# Nanobody edits against UPF0235 protein A2W34_04650

The site on the bacterial UPF0235 protein A2W34_04650 posed a problem of mixed chemistry. Its helices and loops placed leucine, isoleucine and phenylalanine among glycines and charged side chains, so a binder had to cover nonpolar surface while accommodating the polar groups around it.

Target sequence: MGRLRLHVTPGAREEGIAGWRGESLRLKVRERPQKGRANEAVIRLLARRLGIPRASIGIVHGAGSRDKLVEVEGFSDEELRSGLGPAAH

Starting nanobody: QVQLVESGGGLVQAGGSLRLSCAASGSVSNILIMGWYRQAPGKQRELVATITKRGKIFYADSVKGRFTISRDNAKNTVYLQMNSLKPEDTAVYYCRHLILLRGGFEDYWGQGTQVTVSS

In silico complex, binder last:
Amino acid sequence: MGRLRLHVTPGAREEGIAGWRGESLRLKVRERPQKGRANEAVIRLLARRLGIPRASIGIVHGAGSRDKLVEVEGFSDEELRSGLGPAAH
Amino acid sequence: QVQLVESGGGLVQAGGSLRLSCAASGSVSNILIMGWYRQAPGKQRELVATITKRGKIFYADSVKGRFTISRDNAKNTVYLQMNSLKPEDTAVYYCRHLILLRGGFEDYWGQGTQVTVSS
Repeated sequence: MGRLRLHVTPGAREEGIAGWRGESLRLKVRERPQKGRANEAVIRLLARRLGIPRASIGIVHGAGSRDKLVEVEGFSDEELRSGLGPAAH
Repeated sequence: QVQLVESGGGLVQAGGSLRLSCAASGSVSNILIMGWYRQAPGKQRELVATITKRGKIFYADSVKGRFTISRDNAKNTVYLQMNSLKPEDTAVYYCRHLILLRGGFEDYWGQGTQVTVSS
């Protein structure tokens, strides 16, 4: 189970993975934050990027926050770090 | 350059079986996901089954109990055994590898193999 820290920008014009800032991967989603819509979009974006089912990705901390911790089945922390983008300054 | 080549598709009657294979050509290391997707006419491409480098397997609900994914890591080859086939399984089946390279994850897709299940 790989762990992935996220910083999520809801309501963005374009969705996507915006690279690493420190230990957090920056994500942008089009959905607004209300009623869990941004969380669903985060899970969908990661599942699509990795090619795994949504059920394989869970938000374990920060469901109501822009700063989230997720777990990803089938990957290690290092694989997620190395694969989802270079470090950002 | 990595190229994926699917084989094993064809025409089969309902209740029958097919085994798909997908081999990676070229010098390939660090494949994190091998998997199968399918696309029926007028539908979006959907996940069928995946297997991770660490051995975790995922199936779409529609194929659980009927399809089995397996792999041969020495040959960089992934297989899909499809049993108890139904007409609704008719689709083009695509092989996918997710590979970790210096620049991050890269997706590689095969050109697809047709599976047609007649009633």

Residues are numbered sequentially along each chain, not by an antibody scheme. All structures and binding outcomes were computed, and none was measured. Each step edited the incumbent, the best design up to that point, and was compared with it.

## 1. G104T

The nanobody's G104, in CDR3, only grazed target S82 and G83. With threonine there, predicted binding was far worse than the incumbent's, and the edit was dropped. The complex could not be modelled reliably, leaving no contacts to interpret. A β-branched residue may have been incompatible with a loop shape that glycine allowed.

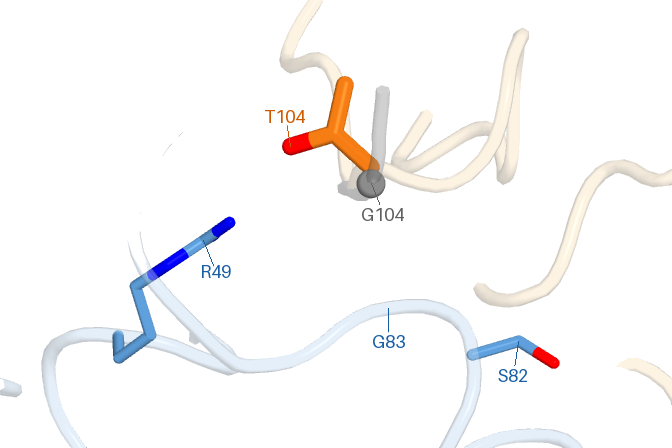
G104T near target R49, S82 and G83, with the old side chain in gray, the new one in orange and target residues in blue. Dashes in these pictures mark polar contacts in a single prediction; the description keeps to bonds found in a majority of the models.

## 2. K56R

K56, in CDR2, formed a salt bridge with target E73. Replacing it with arginine moved predicted binding in neither direction to any clear degree, so lysine stayed. Arginine made the same bridge, and its broader guanidinium group apparently added nothing.

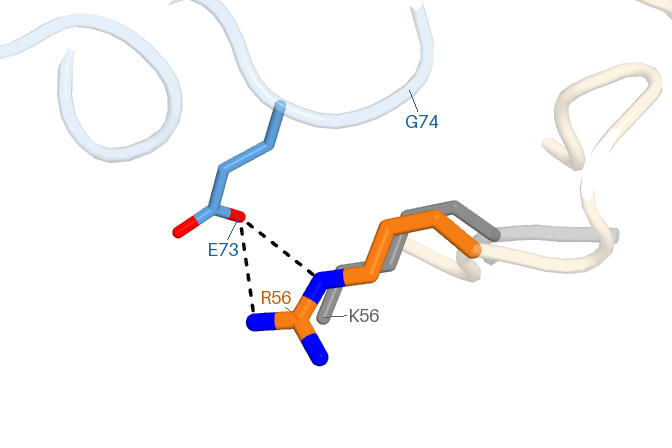
K56R beside target E73 and G74.

## 3. G104Y

Tyrosine replaced the CDR3 glycine that skimmed target S82 and G83. Affinity was expected to be lower, and the edit was discarded. Y104 reached A88 near the target's C-terminus, and binder R54 gained contact with target F75. The extra contact probably failed to repay the loss of glycine's backbone freedom.

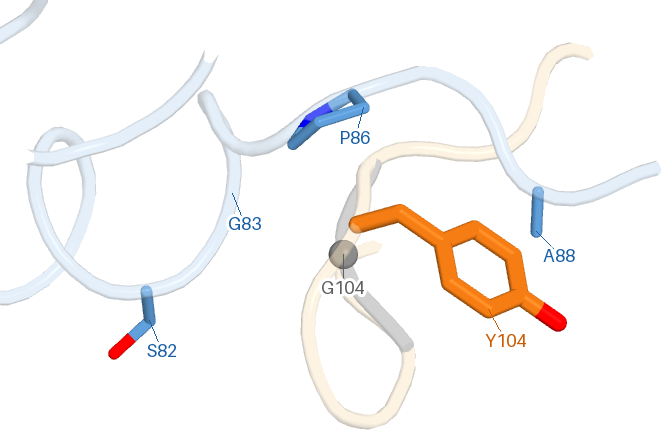
G104Y with target S82, G83, P86 and A88.

## 4. L32M

L32, in CDR1, lay against target F75 and E79. The methionine form performed better than the incumbent in the prediction and took its place. M32 touched the same residues, so no new partner explained the gain. Its longer, unbranched side chain may have fitted more closely over the phenylalanine ring and the glutamate's methylenes.

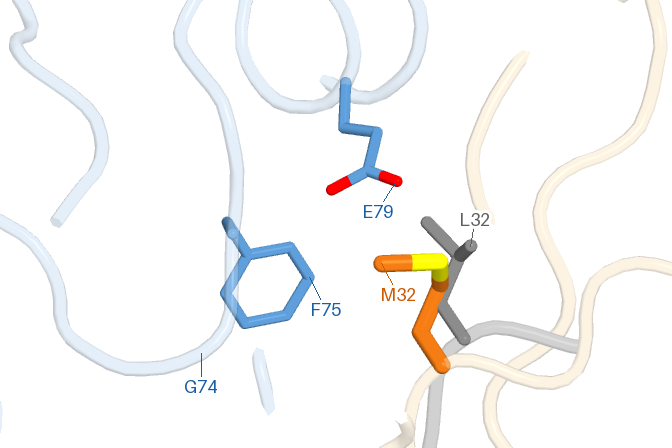
L32M with target G74, F75 and E79.

## 5. G104W

In the design now carrying M32, tryptophan replaced G104 at its glancing contact with target S82 and G83. The computed result was a large loss, and glycine was kept. W104 rested against target A87, while binder D107 lost a salt bridge to target R49. The bulky indole may have disturbed how CDR3 sat.

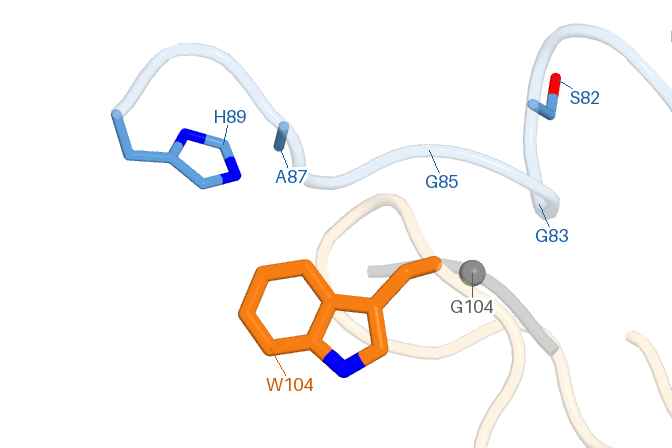
G104W with target S82, G83, G85, A87 and H89.

## 6. D107E

D107, late in CDR3, paired with target R49 and was lengthened to glutamate. Predicted binding was about equal to the incumbent's, which stood. E107 found no lasting partner on the target. Losing the ion pair at no evident cost suggested that it contributed little, as is common when water competes for both charges.

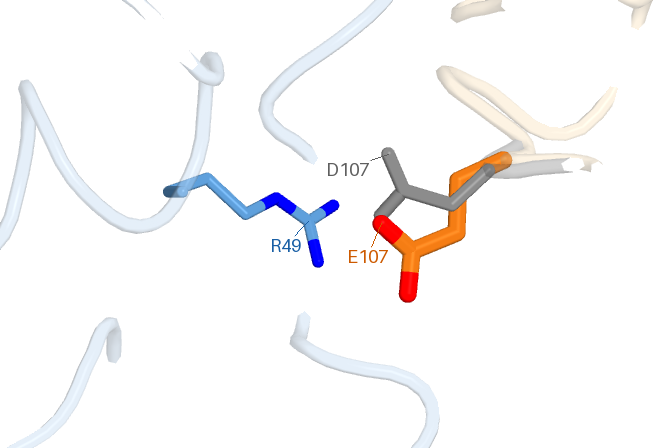
D107E near target R49.

## 7. L100Y

L100, in CDR3, rested against E79 and S82 on a target helix. With tyrosine, predicted binding went down, and leucine was retained. Y100 contacted target S82 and G83 instead. Binder K56 gained contact with target G74, but binder R54 lost its salt bridge to target E79. The ring seemed to fit this stretch of helix less well, with effects reaching CDR2.

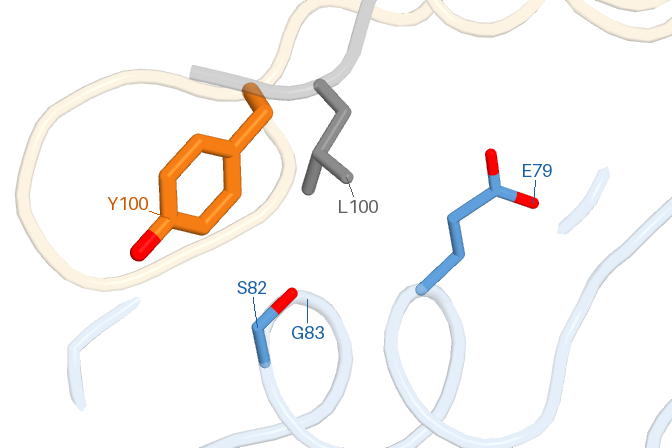
L100Y with target E79, S82 and G83.

## 8. L98N

L98, in CDR3, sat against the target's nonpolar L50 and F75. Once it became asparagine, modelled affinity was far lower, and the edit was rejected. N98 merely brushed target L50. Binder R96 gained contact with target G51, including a hydrogen bond to its backbone, but the binder's F105 backbone and D107 both lost their bonds to target R49. A polar amide was probably a poor cover for this hydrophobic patch.

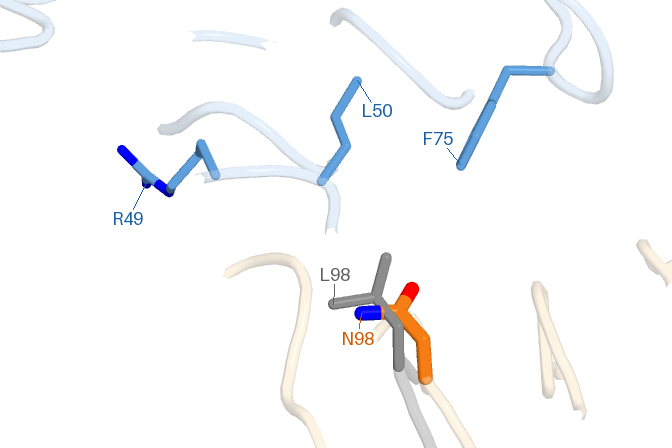
L98N with target R49, L50 and F75.

## 9. G103F

G103, in CDR3, had no consistent contact with the target. The phenylalanine form was predicted to perform worse than the incumbent and was set aside. F103 found no stable partner either. Binder G104 gained a backbone-to-backbone hydrogen bond with target S82, and the bridge from binder D107 to target R49 disappeared, suggesting that the loop had shifted.

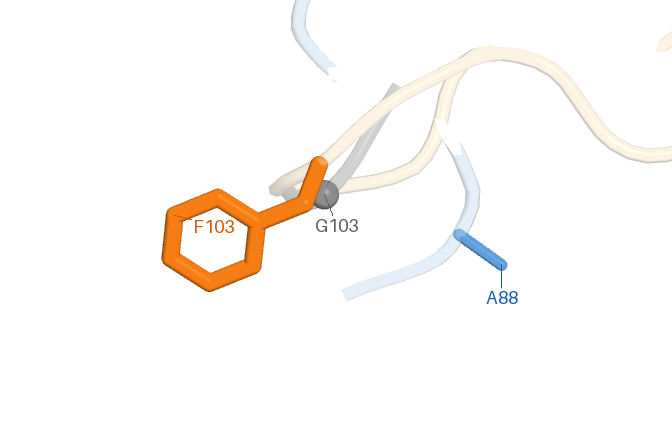
G103F near target A88.

## 10. G103V

Valine was next placed at G103, which had stood clear of the target. The prediction was a loss, so glycine remained. V103 touched target P86, binder G104 again bonded to the backbone of target S82, and binder F105 gained contact with target R49. These additions did not explain the decline. As with phenylalanine, the cost may have lain in restricting a flexible turn.

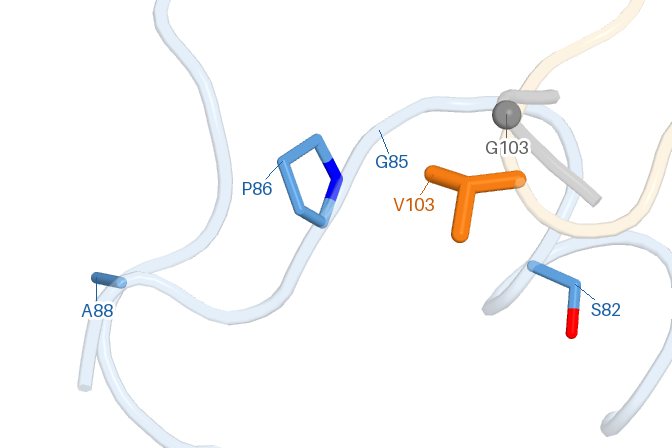
G103V with target S82, G85, P86 and A88.

## 11. T50N

The nanobody's T50, in CDR2, made only slight contact with target G51. With asparagine, computed binding roughly matched the incumbent's, and threonine stayed. N50 hydrogen-bonded to the G51 backbone, while binder D107 lost its bridge to target R49. The new bond may have done little more than replace one to water.

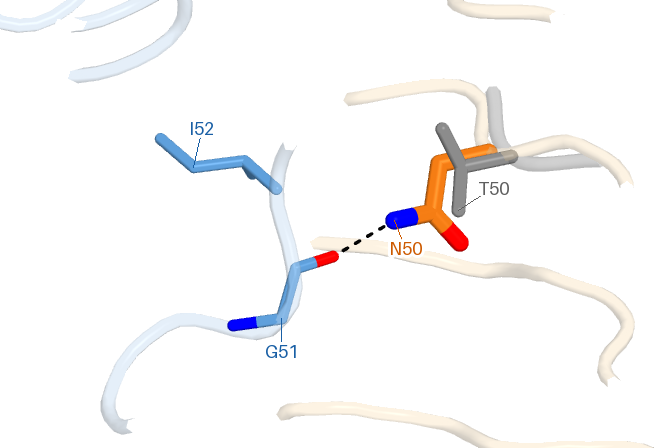
T50N beside target G51 and I52.

## 12. D107N

Asparagine removed the charge from D107, the CDR3 partner of target R49. Predicted binding showed no clear movement, and the edit was not adopted. N107 held no persistent contact, and the binder's F105 backbone also lost its hydrogen bond to R49. As with glutamate, the salt bridge appeared dispensable.

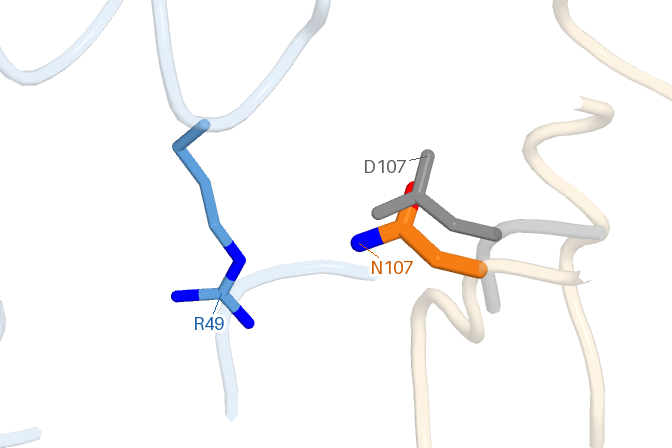
D107N near target R49.

## 13. L98Y

Tyrosine replaced the CDR3 leucine covering target L50 and F75. Affinity was expected to be far lower, and leucine was kept. No dependable binding arrangement emerged, so the cause could only be inferred. Taken with asparagine, the result suggested a need for a fully nonpolar side chain of about leucine's size.

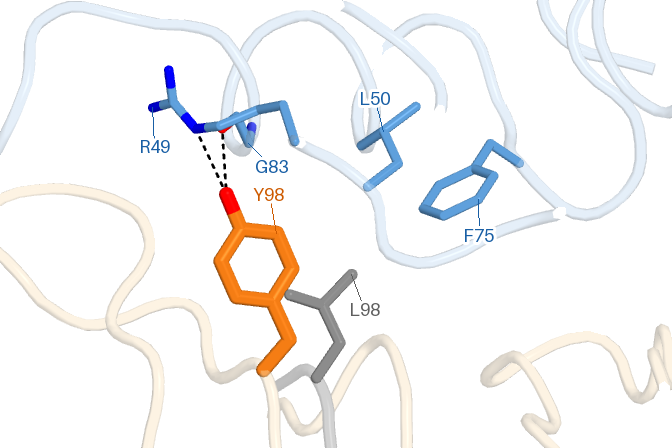
L98Y with target R49, L50, F75 and G83.

## 14. G104S

Serine made a small addition to G104, which lightly touched target S82 and G83. This form performed worse than the incumbent in the model and was dropped. S104 made a backbone-to-backbone hydrogen bond with target S82, and binder D107 lost its bridge to target R49. Since small, branched and aromatic replacements all fared worse, the loop probably depended on glycine's conformational range.

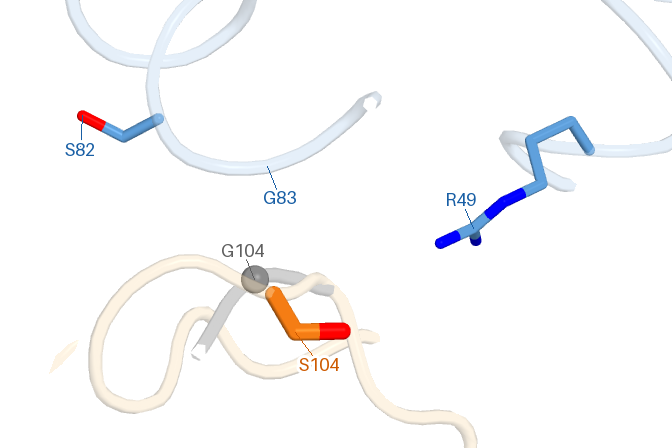
G104S with target R49, S82 and G83.

## 15. L100S

L100, lying along target E79 and S82, was shortened to serine. The prediction was a loss, and the incumbent stood. S100 kept only a faint contact with S82. Serine seemed too small to cover the helix surface, whereas tyrosine had sat differently on it, leaving a medium aliphatic side chain as the best fit tried.

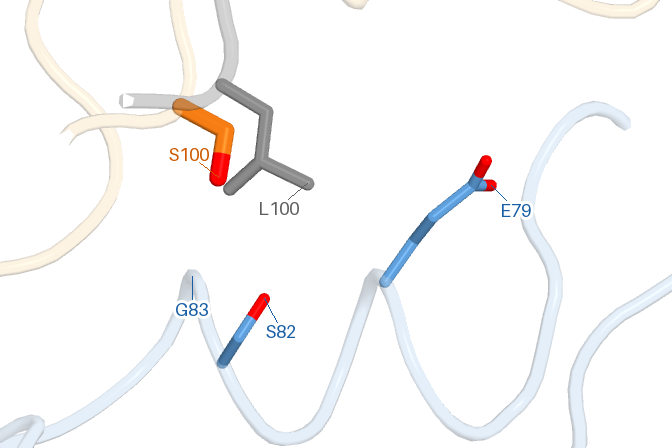
L100S with target E79, S82 and G83.

## 16. K56S

Serine replaced K56, the CDR2 lysine paired with target E73. Predicted binding was about the same as the incumbent's, so the edit was not carried forward. S56 hydrogen-bonded to E73. That a short, neutral residue served equally well implied that the positive charge was unnecessary.

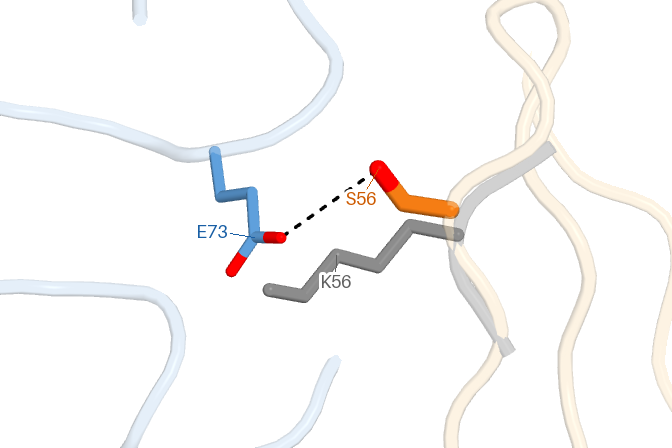
K56S beside target E73.

## 17. I33V

I33, in CDR1, contacted target I52 and F75. Trimming it to valine moved predicted binding upward, and the design with L32M/I33V became the incumbent. V33 kept only the F75 contact, and binder R96 lost its hydrogen bond to the backbone of target L50. These losses did not account for the gain, though removing a methyl group may have eased crowding.

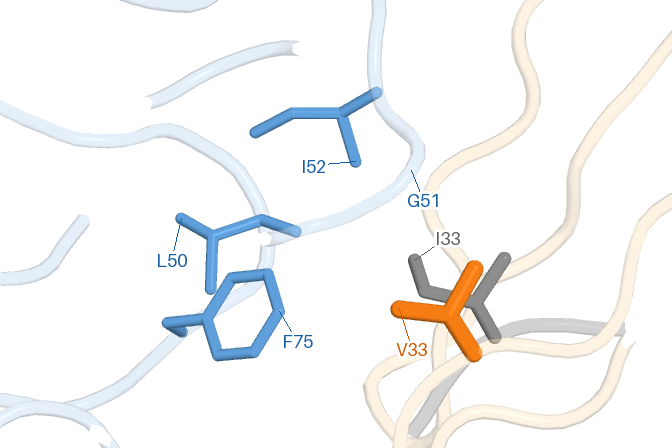
I33V with target L50, G51, I52 and F75.

## 18. K56D

Aspartate reversed the charge of K56, which still bridged to target E73. Modelled affinity was higher, and the edit was kept. D56 gave up the bridge and only grazed target G74. Elsewhere, binder V33 gained contact with target I52, and binder R96 hydrogen-bonded to the backbone of target R48. The nanobody may have settled into a better position. Removing the positive charge was unlikely to be the whole explanation, because serine had made no clear difference, although that was before I33V.

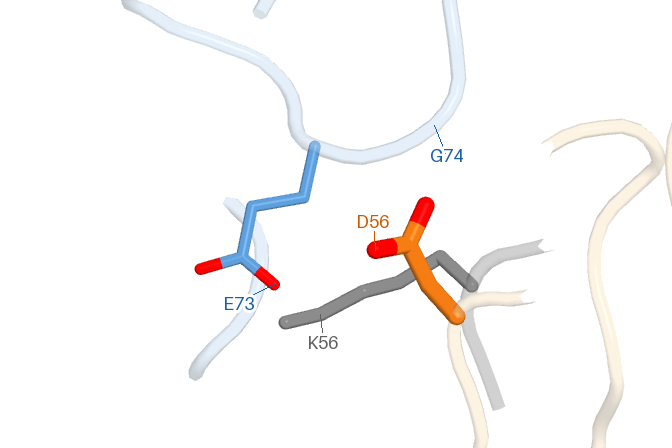
K56D with target E73 and G74.

## The resulting design

The best design carried L32M/I33V/K56D. It was predicted to bind far better than the starting nanobody, and its interface was modelled with confidence.

Final nanobody: QVQLVESGGGLVQAGGSLRLSCAASGSVSNIMVMGWYRQAPGKQRELVATITKRGDIFYADSVKGRFTISRDNAKNTVYLQMNSLKPEDTAVYYCRHLILLRGGFEDYWGQGTQVTVSS

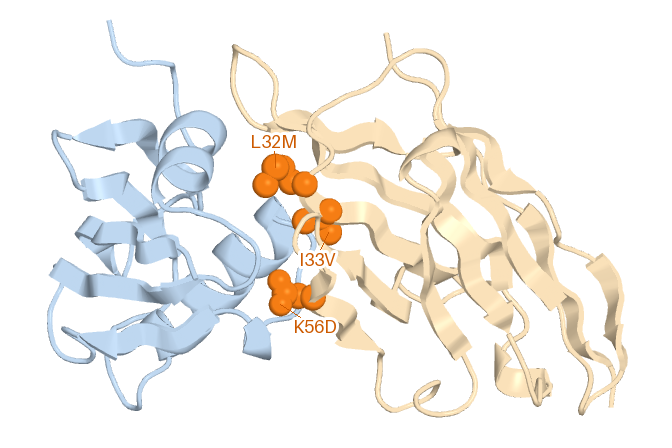
The whole final complex, with the target in pale blue, the nanobody in pale orange and the side chains that differ from the start as orange spheres.

## What the predictions favored at this site

The predictions favored close nonpolar coverage of target F75 and its neighbors L50 and I52. Binder M32, V33, L98 and F105 all met F75. Methionine was preferred to leucine at binder position 32, and valine to isoleucine at 33. Leucine was the best residue tried at 98, where polar and aromatic replacements were very costly, and at 100, against target E79 and S82.

Several unedited binder residues completed the modelled interface, though their individual importance went untested. F105 also contacted target L50, G83 and L84, and its backbone hydrogen-bonded to R49 and G83. R54 bridged to target E79 and bonded to the G74 backbone. R96 bonded to the backbone of target R48 and R49 despite the nearby like charge. T52 and F58 rested against target G74 and P53, respectively.

The salt bridges that were tested mattered little. Binder position 107 tolerated losing its bridge to target R49, and position 56 did best as aspartate, with no bridge to target E73. The predictions argued for keeping glycine at binder positions 103 and 104, and against adding side chains there to reach the target's C-terminal tail. They favored a well-fitted hydrophobic center and an unconstrained CDR3 turn over additional contacts at the edges.